Target, a DUF2442 domain-containing protein from Bacillales (possibly a single domain of it): MILINKVDPIPGMDGWLLIDFTDGSKKFVDIKPHMEGVLEQLKDREFFGKVFVDNELKTVTWPGELDLDPDQLYREGIDLIEIKKMIEVAKDNNFLERA

Starting binder, a nanobody (VHH): QVQLQESGGGLVQAGGSLRLSCAASGRTFNLNFRGWYRQAPGKEREFVATIMYDGKANYADSVKGRFTISRDNAKNTVYLQMNSLKPEDTAVYYCAAVKYLSLYFRYDDPAEYDYWGQGTQVTVSS

Computed backbone of the complex, before any changes:
Amino acid sequence: MILINKVDPIPGMDGWLLIDFTDGSKKFVDIKPHMEGVLEQLKDREFFGKVFVDNELKTVTWPGELDLDPDQLYREGIDLIEIKKMIEVAKDNNFLERA
Amino acid sequence: QVQLQESGGGLVQAGGSLRLSCAASGRTFNLNFRGWYRQAPGKEREFVATIMYDGKANYADSVKGRFTISRDNAKNTVYLQMNSLKPEDTAVYYCAAVKYLSLYFRYDDPAEYDYWGQGTQVTVSS
Repeated sequence: MILINKVDPIPGMDGWLLIDFTDGSKKFVDIKPHMEGVLEQLKDREFFGKVFVDNELKTVTWPGELDLDPDQLYREGIDLIEIKKMIEVAKDNNFLERA
Repeated sequence: QVQLQESGGGLVQAGGSLRLSCAASGRTFNLNFRGWYRQAPGKEREFVATIMYDGKANYADSVKGRFTISRDNAKNTVYLQMNSLKPEDTAVYYCAAVKYLSLYFRYDDPAEYDYWGQGTQVTVSS
């Protein structure tokens, strides 16, 4: 079972998290598409920043027991290794510098 | 392991009231979504009410204005106050809870709930 060791909001990227999973992978997850219903309160930037890992459930949560499904976070996450590869490819072709 | 136990069911005349309780045990955390479902004979389990950890509640249209869900987080207990009871409210009432919130969570879908109580019978006579 994949669980979560660490979570951090990403400065400058509202609604994004960097998550360290127990398998050693690190993934970026965009929470913005899910900020409705029970999670609508996450639209408040100050409240979003109160994110932490629950020691018992080993998952991403916020005050008020908003314990997210770690398997869904894992499946939706964008692997940091894949992002690093994309950046290296773009640098070789000057894609990032064209903007 | 989380265990849920309902209590407070019974026989009541139409127009009467009952208060159901659902105590949770086994884990130290409070489960965010706690809810009540009911099942009448020959029918599917139907959503009644749900309450979030912060006290926000949602109700089925058939019970709005008559039922009130509440929670005592210190006692890890959820209550359903049922007023103005009708014979059509006769059912086994189940409490339910969610372990993890899915990113596509629907509070009125019974498949979202991981923990269920044994049920308590509510019978409303005319």

The site centered on a target loop, G64 to D69, in which acidic residues alternated with leucines. Around it lay V38, a patch formed by L57 and T59, and a helical surface bearing H34, Q72, L73 and E76. The nanobody reached this site with all three CDRs, most extensively with CDR3. Residues are numbered sequentially along each chain, without an antibody scheme. Every structure and binding outcome here came from computation, with no experimental measurement behind it.

Each design was compared with the incumbent, the best design up to that point, and its replacements were carried forward only if it ranked better.

## Design 1: L103T

In CDR3, L103 rested against target H34, L68, Q72, L73 and E76, and its backbone hydrogen-bonded to H34 and Q72. The threonine design ranked far worse than the starting nanobody. It could not be placed reliably on the target, probably because a short, polar side chain left this partly hydrophobic surface uncovered.

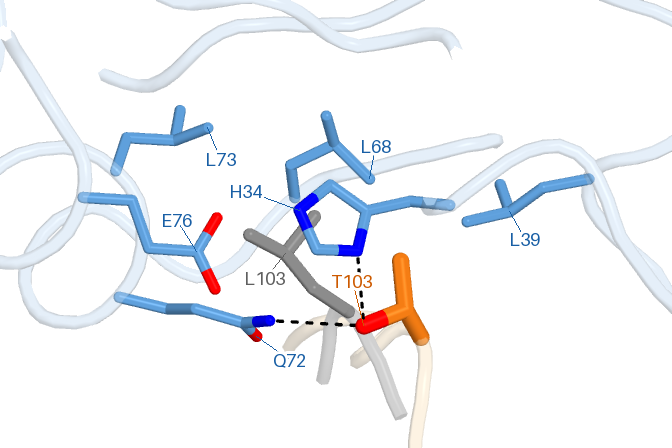
L103T, with the old side chain in gray, the new one in orange, and target H34, L39, L68, Q72, L73 and E76 in blue. Each close-up shows one of several predicted models, with close polar atoms joined by dashes; the description keeps to bonds found in a majority of the models.

## Design 2: Y53R

The CDR2 residue Y53 lay against target G64 and E65. Arginine was predicted to diminish binding sharply, and no dependable binding geometry emerged. Although a positive charge might have complemented E65, the result suggested that a broad ring better suited the exposed backbone around the glycine.

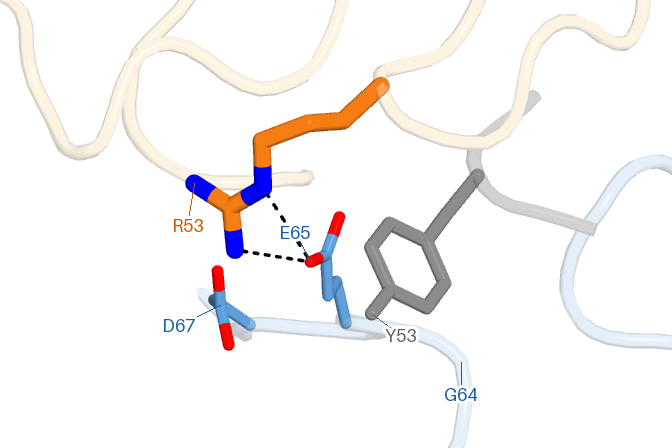
Y53R beside target G64, E65 and D67.

## Design 3: N32T

N32, in CDR1, hydrogen-bonded to the backbone of target G64 and E65 and also leaned on E65. With threonine, the design ranked worse. Its placement was uncertain, but the shorter side chain plausibly could not reach the backbone groups that the amide had engaged.

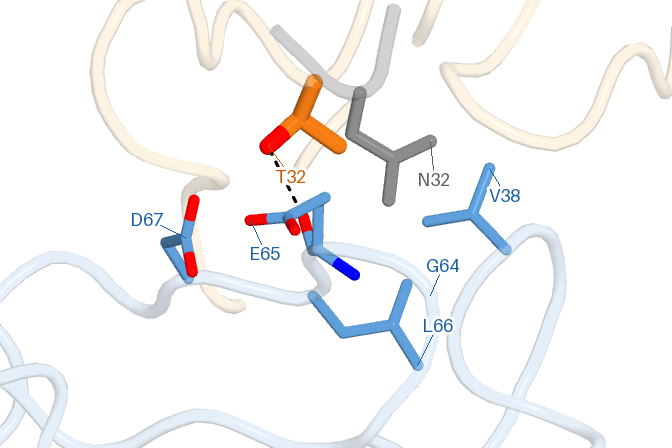
N32T with target V38 and the loop from G64 to D67.

## Design 4: F29L/Y104H

F29 in CDR1 contacted target L57, while Y104 in CDR3 lay against H34 and hydrogen-bonded to E76. The pair ranked about level with the incumbent and was not kept. L29 only grazed target E65, H104 made marginal contact with H34 and E76, and the backbone bond from L103 to H34 disappeared. Neither original ring appeared essential, although the two replacements could have offset each other.

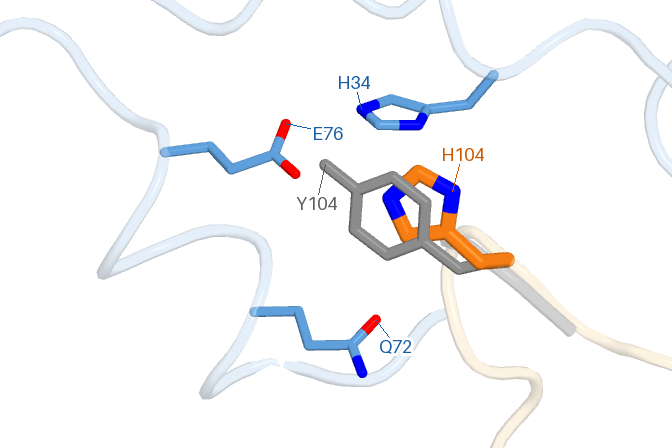
Y104H near target H34, Q72 and E76.

## Design 5: M52L

M52, in CDR2, sat against target V38. The leucine design was predicted to bind worse and yielded no trustworthy model of the complex. Since both residues are hydrophobic, shape was the likely cause: flexible, unbranched methionine can settle where a forked side chain cannot.

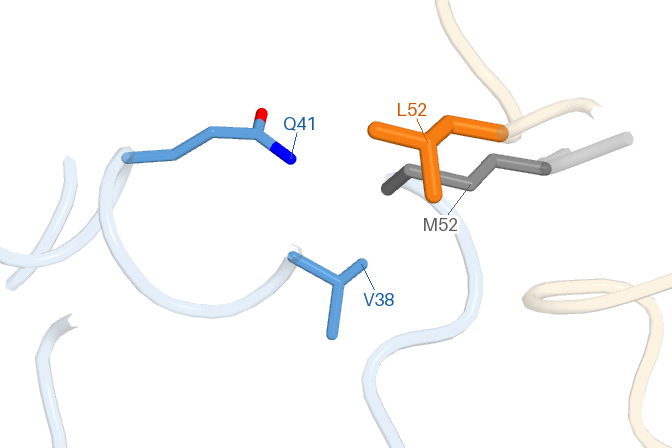
M52L next to target V38 and Q41.

## Design 6: Y100H

The CDR3 residue Y100 touched target L57, T59, L68, D69 and P70, and hydrogen-bonded to the L57 backbone. Histidine ranked far worse, and its contacts could not be assigned with confidence. The smaller, more polar ring probably could neither cover the same surface nor span the distance to L57.

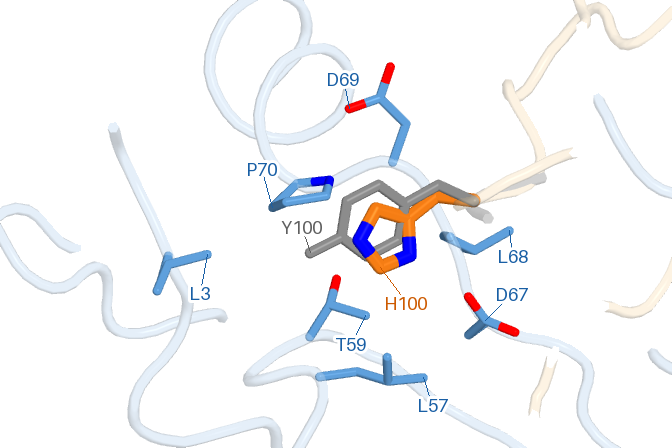
Y100H among target L3, L57, T59 and D67 to P70.

## Design 7: K99H/Y100E

Here the broad contact of Y100 was altered together with its neighbor K99, which only brushed target L57 and D67. Predicted binding diminished greatly, and the model gave no reliable arrangement. Removing a positive charge and adding a negative one beside target D67 and D69 was probably unfavorable, as was losing the ring, but the effects could not be separated.

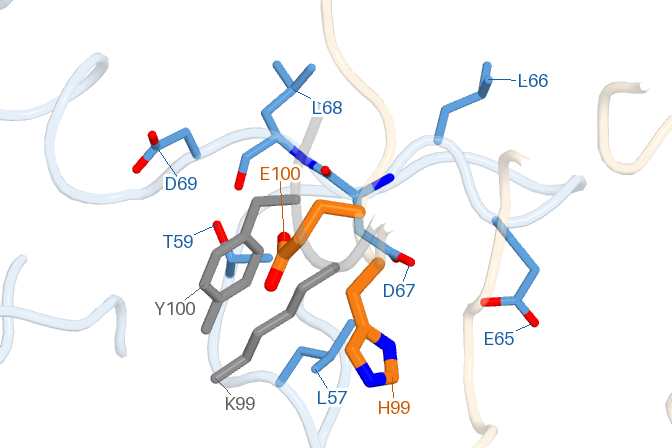
K99H/Y100E laid onto the earlier design's pose, with target L57, T59 and E65 to D69.

## Design 8: L101E

L101, in CDR3, nestled against target V38 and L66 while its main chain hydrogen-bonded to the main chain of D67 and D69. The glutamate design ranked far worse and had no convincing docked position. Keeping the old geometry would presumably have buried a carboxylate among hydrophobic side chains, next to an already acidic loop.

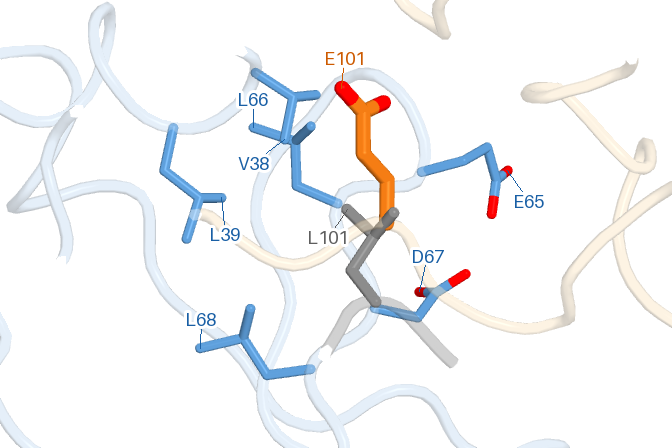
L101E laid onto the earlier design's pose, with target V38, L39 and E65 to L68.

## Design 9: L101I/E112D

The same leucine, against target V38 and L66, was replaced along with E112, a CDR3 residue with no lasting target contact. Predicted binding was essentially unchanged, so the starting nanobody remained the incumbent. I101 preserved the packing and backbone bonds and also reached target L39, binder S102 gained a hydrogen bond to Q72, and D112 stayed out of the interface. A hydrophobic residue of equal size seemed acceptable at 101, though the added contacts brought no evident benefit.

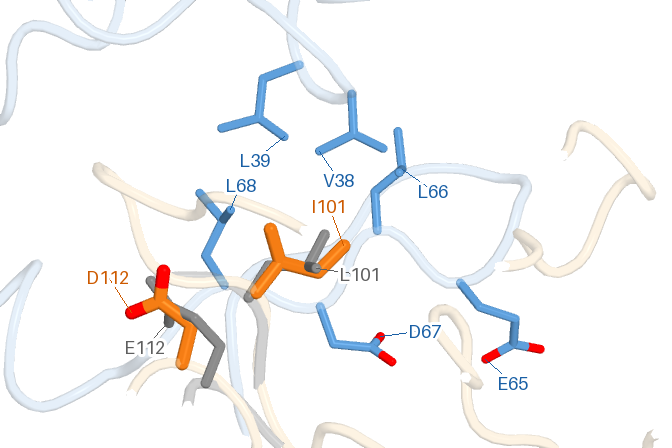
L101I/E112D with target V38, L39 and E65 to L68.

## Design 10: R27W/T28K

In CDR1, R27 lightly touched target E56 and L57, and T28 hydrogen-bonded to E56. This design ranked worse. W27 merely skimmed E56, and K28 found no stable partner despite its complementary charge. The lost hydrogen bond was a plausible cause, but removal of the arginine could also have contributed.

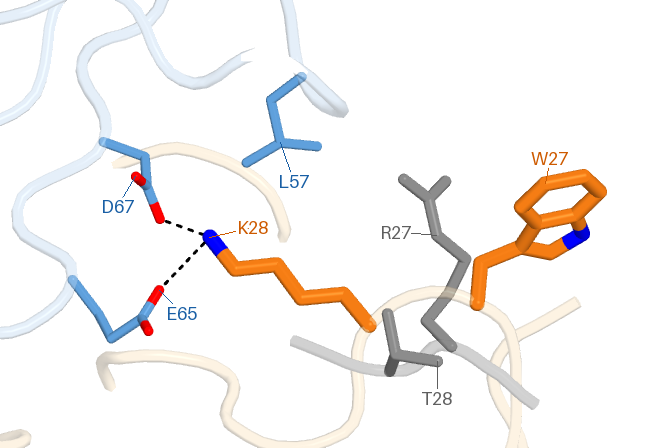
R27W/T28K, with the old binder laid onto the new pose, near target L57, E65 and D67.

## Design 11: Y104D

Y104, which contacted target H34 and hydrogen-bonded to E76, was now replaced alone. Aspartate was predicted to boost binding, and this design became the incumbent. D104 hydrogen-bonded to H34 and binder K99 settled against L57, while L103 lost its backbone bond to H34 and its packing on E76. A direct polar interaction with the histidine may have been worth more than the ring, in keeping with the tolerance seen in design 4.

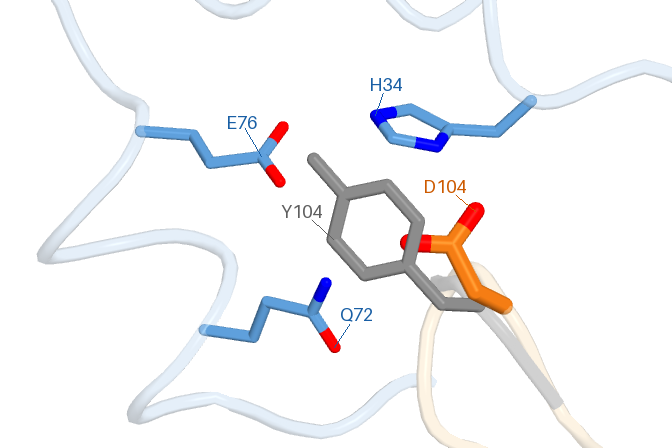
Y104D beside target H34, Q72 and E76.

## Design 12: Y100F/L101I

In the new incumbent, Y100 kept its earlier contacts and also touched target M1, while L101 lay against L66 with its backbone bonds intact. The double replacement was predicted to bind worse. F100 covered much the same surface but made no hydrogen bond to L57, and I101 reproduced the leucine's contacts. Because isoleucine had seemed tolerable in design 9, the missing hydroxyl was the likelier cause, though it was not tested alone.

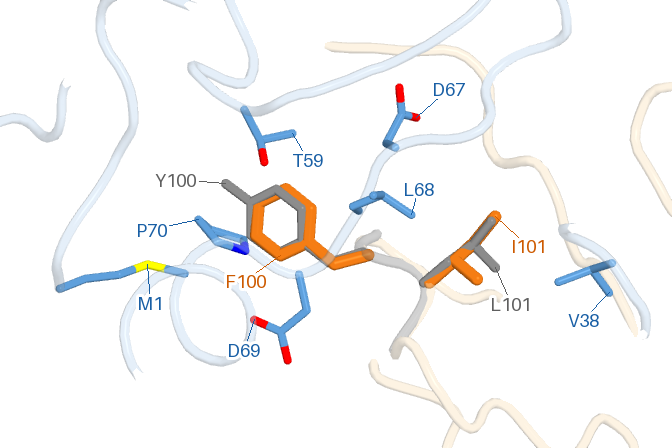
Y100F/L101I among target M1, V38, T59 and D67 to P70.

## Design 13: Y53H/Y100L

Two tyrosines were exchanged: Y53, against target G64 and E65, and Y100, with its wide packing and bond to L57. The design ranked worse. H53 scarcely reached G64, and L100 contacted only D67 and D69. Elsewhere, binder N32 lost its bond to G64 and L101 its contact with L66. The smaller side chains appeared to loosen the fit along the loop, with neither singly accountable.

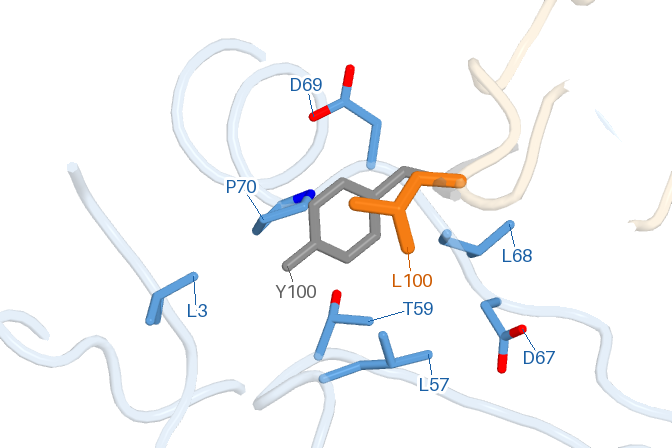
Y100L with target L3, L57, T59 and D67 to P70.

## Design 14: N30S

N30, in CDR1, made only glancing contact with target E65. Serine left the ranking about the same and was not adopted. S30 sat more closely against E65, but this exchange of small polar residues apparently added little.

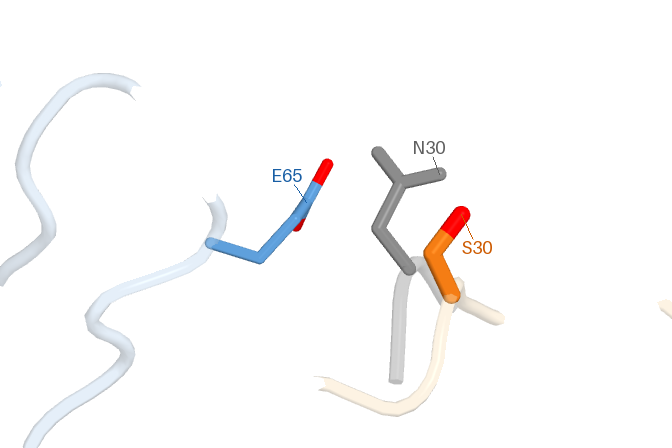
N30S next to target E65.

## Design 15: L101V

L101 again lay against target L66 and paired its backbone with D67 and D69. Valine was predicted to diminish binding. V101 retained those interactions, and binder Y100 even added contact with D67, so the contacts did not explain the result. With one carbon fewer than leucine or isoleucine, valine may have filled the space less completely.

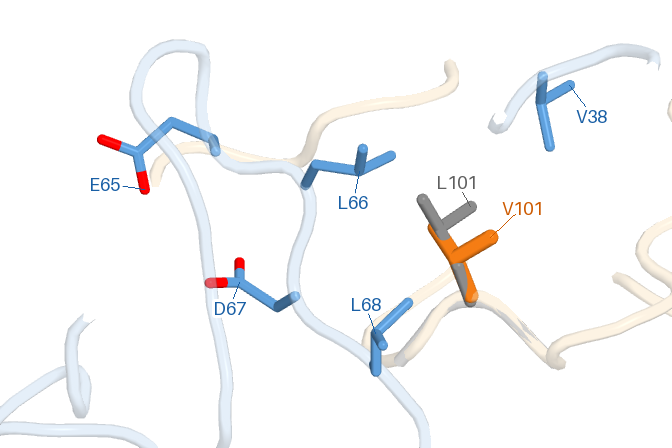
L101V against target V38 and E65 to L68.

## Design 16: N30S/L31K

N30, at the fringe of target E65, was replaced together with its CDR1 neighbor L31, which had no persistent contact. The pair ranked better and joined Y104D in the incumbent. S30 now touched and hydrogen-bonded to target D67, and K31 lay against E65, while binder K99 gave up its packing on L57. Since serine alone had been neutral, the gain probably depended on lysine, either through attraction to the acidic loop or by helping to position S30.

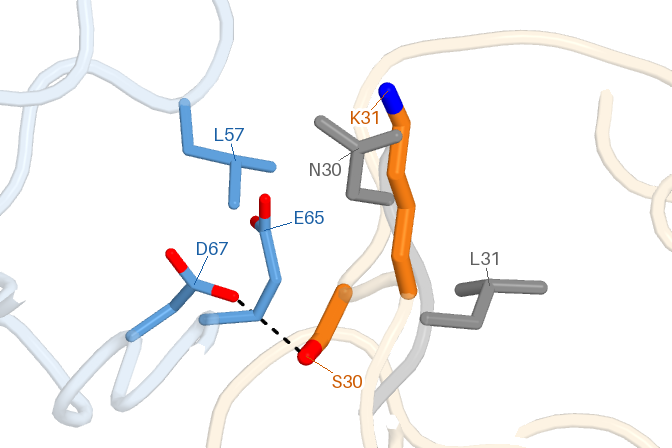
N30S/L31K, with the old binder laid onto the new pose, near target L57, E65 and D67.

## Design 17: L103P

L103 now contacted target H34, L68, Q72 and L73, with a backbone hydrogen bond to Q72. The proline design was predicted to bind far worse. The nanobody shifted, leaving P103 against H34 and E36. Binder T28 lost a backbone bond to E56, and Y100 lost both its bond to L57 and its packing there. Proline lacks an amide hydrogen and restricts the main chain, so it probably distorted CDR3 as well as removing the leucine's reach.

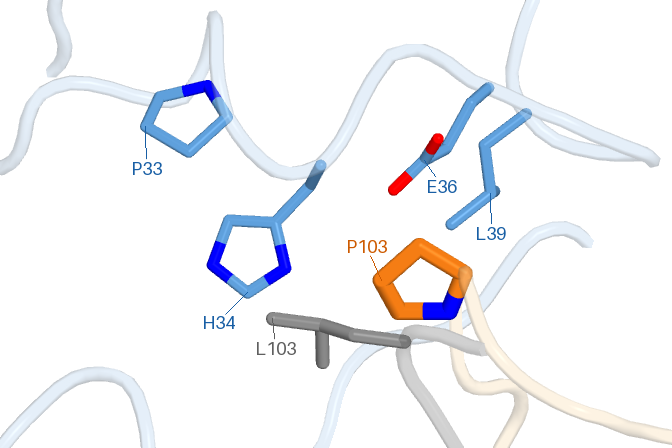
L103P, with the old binder laid onto the new pose, beside target P33, H34, E36 and L39.

## Design 18: F33A

F33, in CDR1, rested on target V38. Alanine ranked better and was carried into the incumbent. A33 made no sustained contact itself, but binder L101 regained its packing against V38. Removing the bulky ring may have let the CDR3 leucine seat more fully.

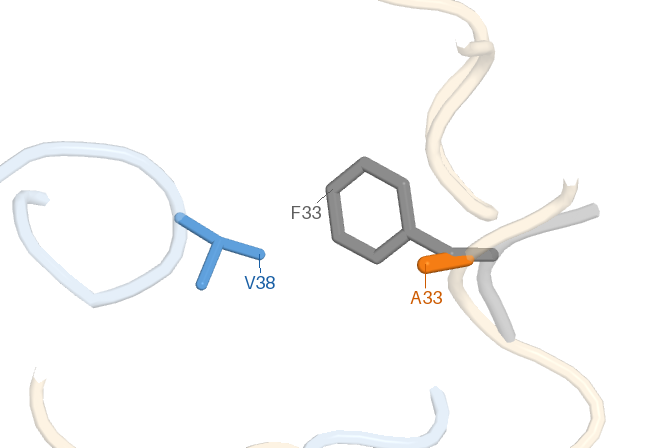
F33A near target V38.

## The resulting nanobody

The best design overall carried N30S/L31K/F33A/Y104D. It ranked far better than the start, and its interface was predicted with confidence.

Its sequence: QVQLQESGGGLVQAGGSLRLSCAASGRTFSKNARGWYRQAPGKEREFVATIMYDGKANYADSVKGRFTISRDNAKNTVYLQMNSLKPEDTAVYYCAAVKYLSLDFRYDDPAEYDYWGQGTQVTVSS

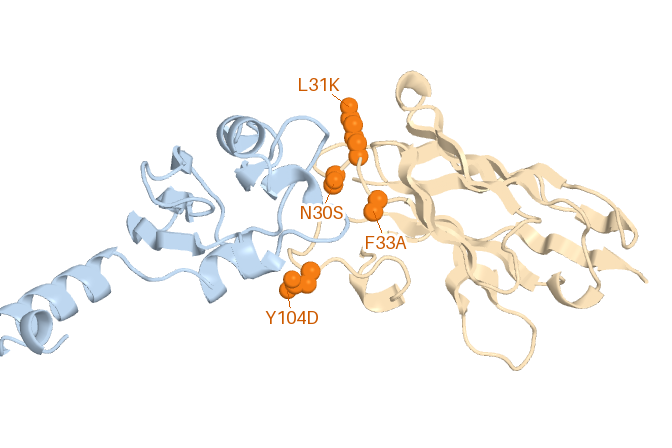
The whole final complex, with the target in pale blue, the binder in pale orange and the side chains that differ from the start as orange spheres.

## What the target asked of a binder

The predictions favored a hydrophobic CDR3 core: tyrosine at 100 for broad packing and a bond to the target L57 backbone, leucine or perhaps isoleucine at 101 with its main chain paired to D67 and D69, and leucine at 103 against the helical surface. Alongside it they favored the amide of N32 and the ring of Y53 at target G64 and E65, and flexible M52 on V38.

At the margins, they preferred serine at 30 combined with lysine at 31 facing the acidic loop, a small residue at 33, and aspartate at 104 to engage target H34, despite the nearby like charges of E36 and E76. They disfavored glutamate or smaller side chains in the core, proline at 103, arginine at 53, threonine at 32, leucine at 52 and the R27W/T28K pair.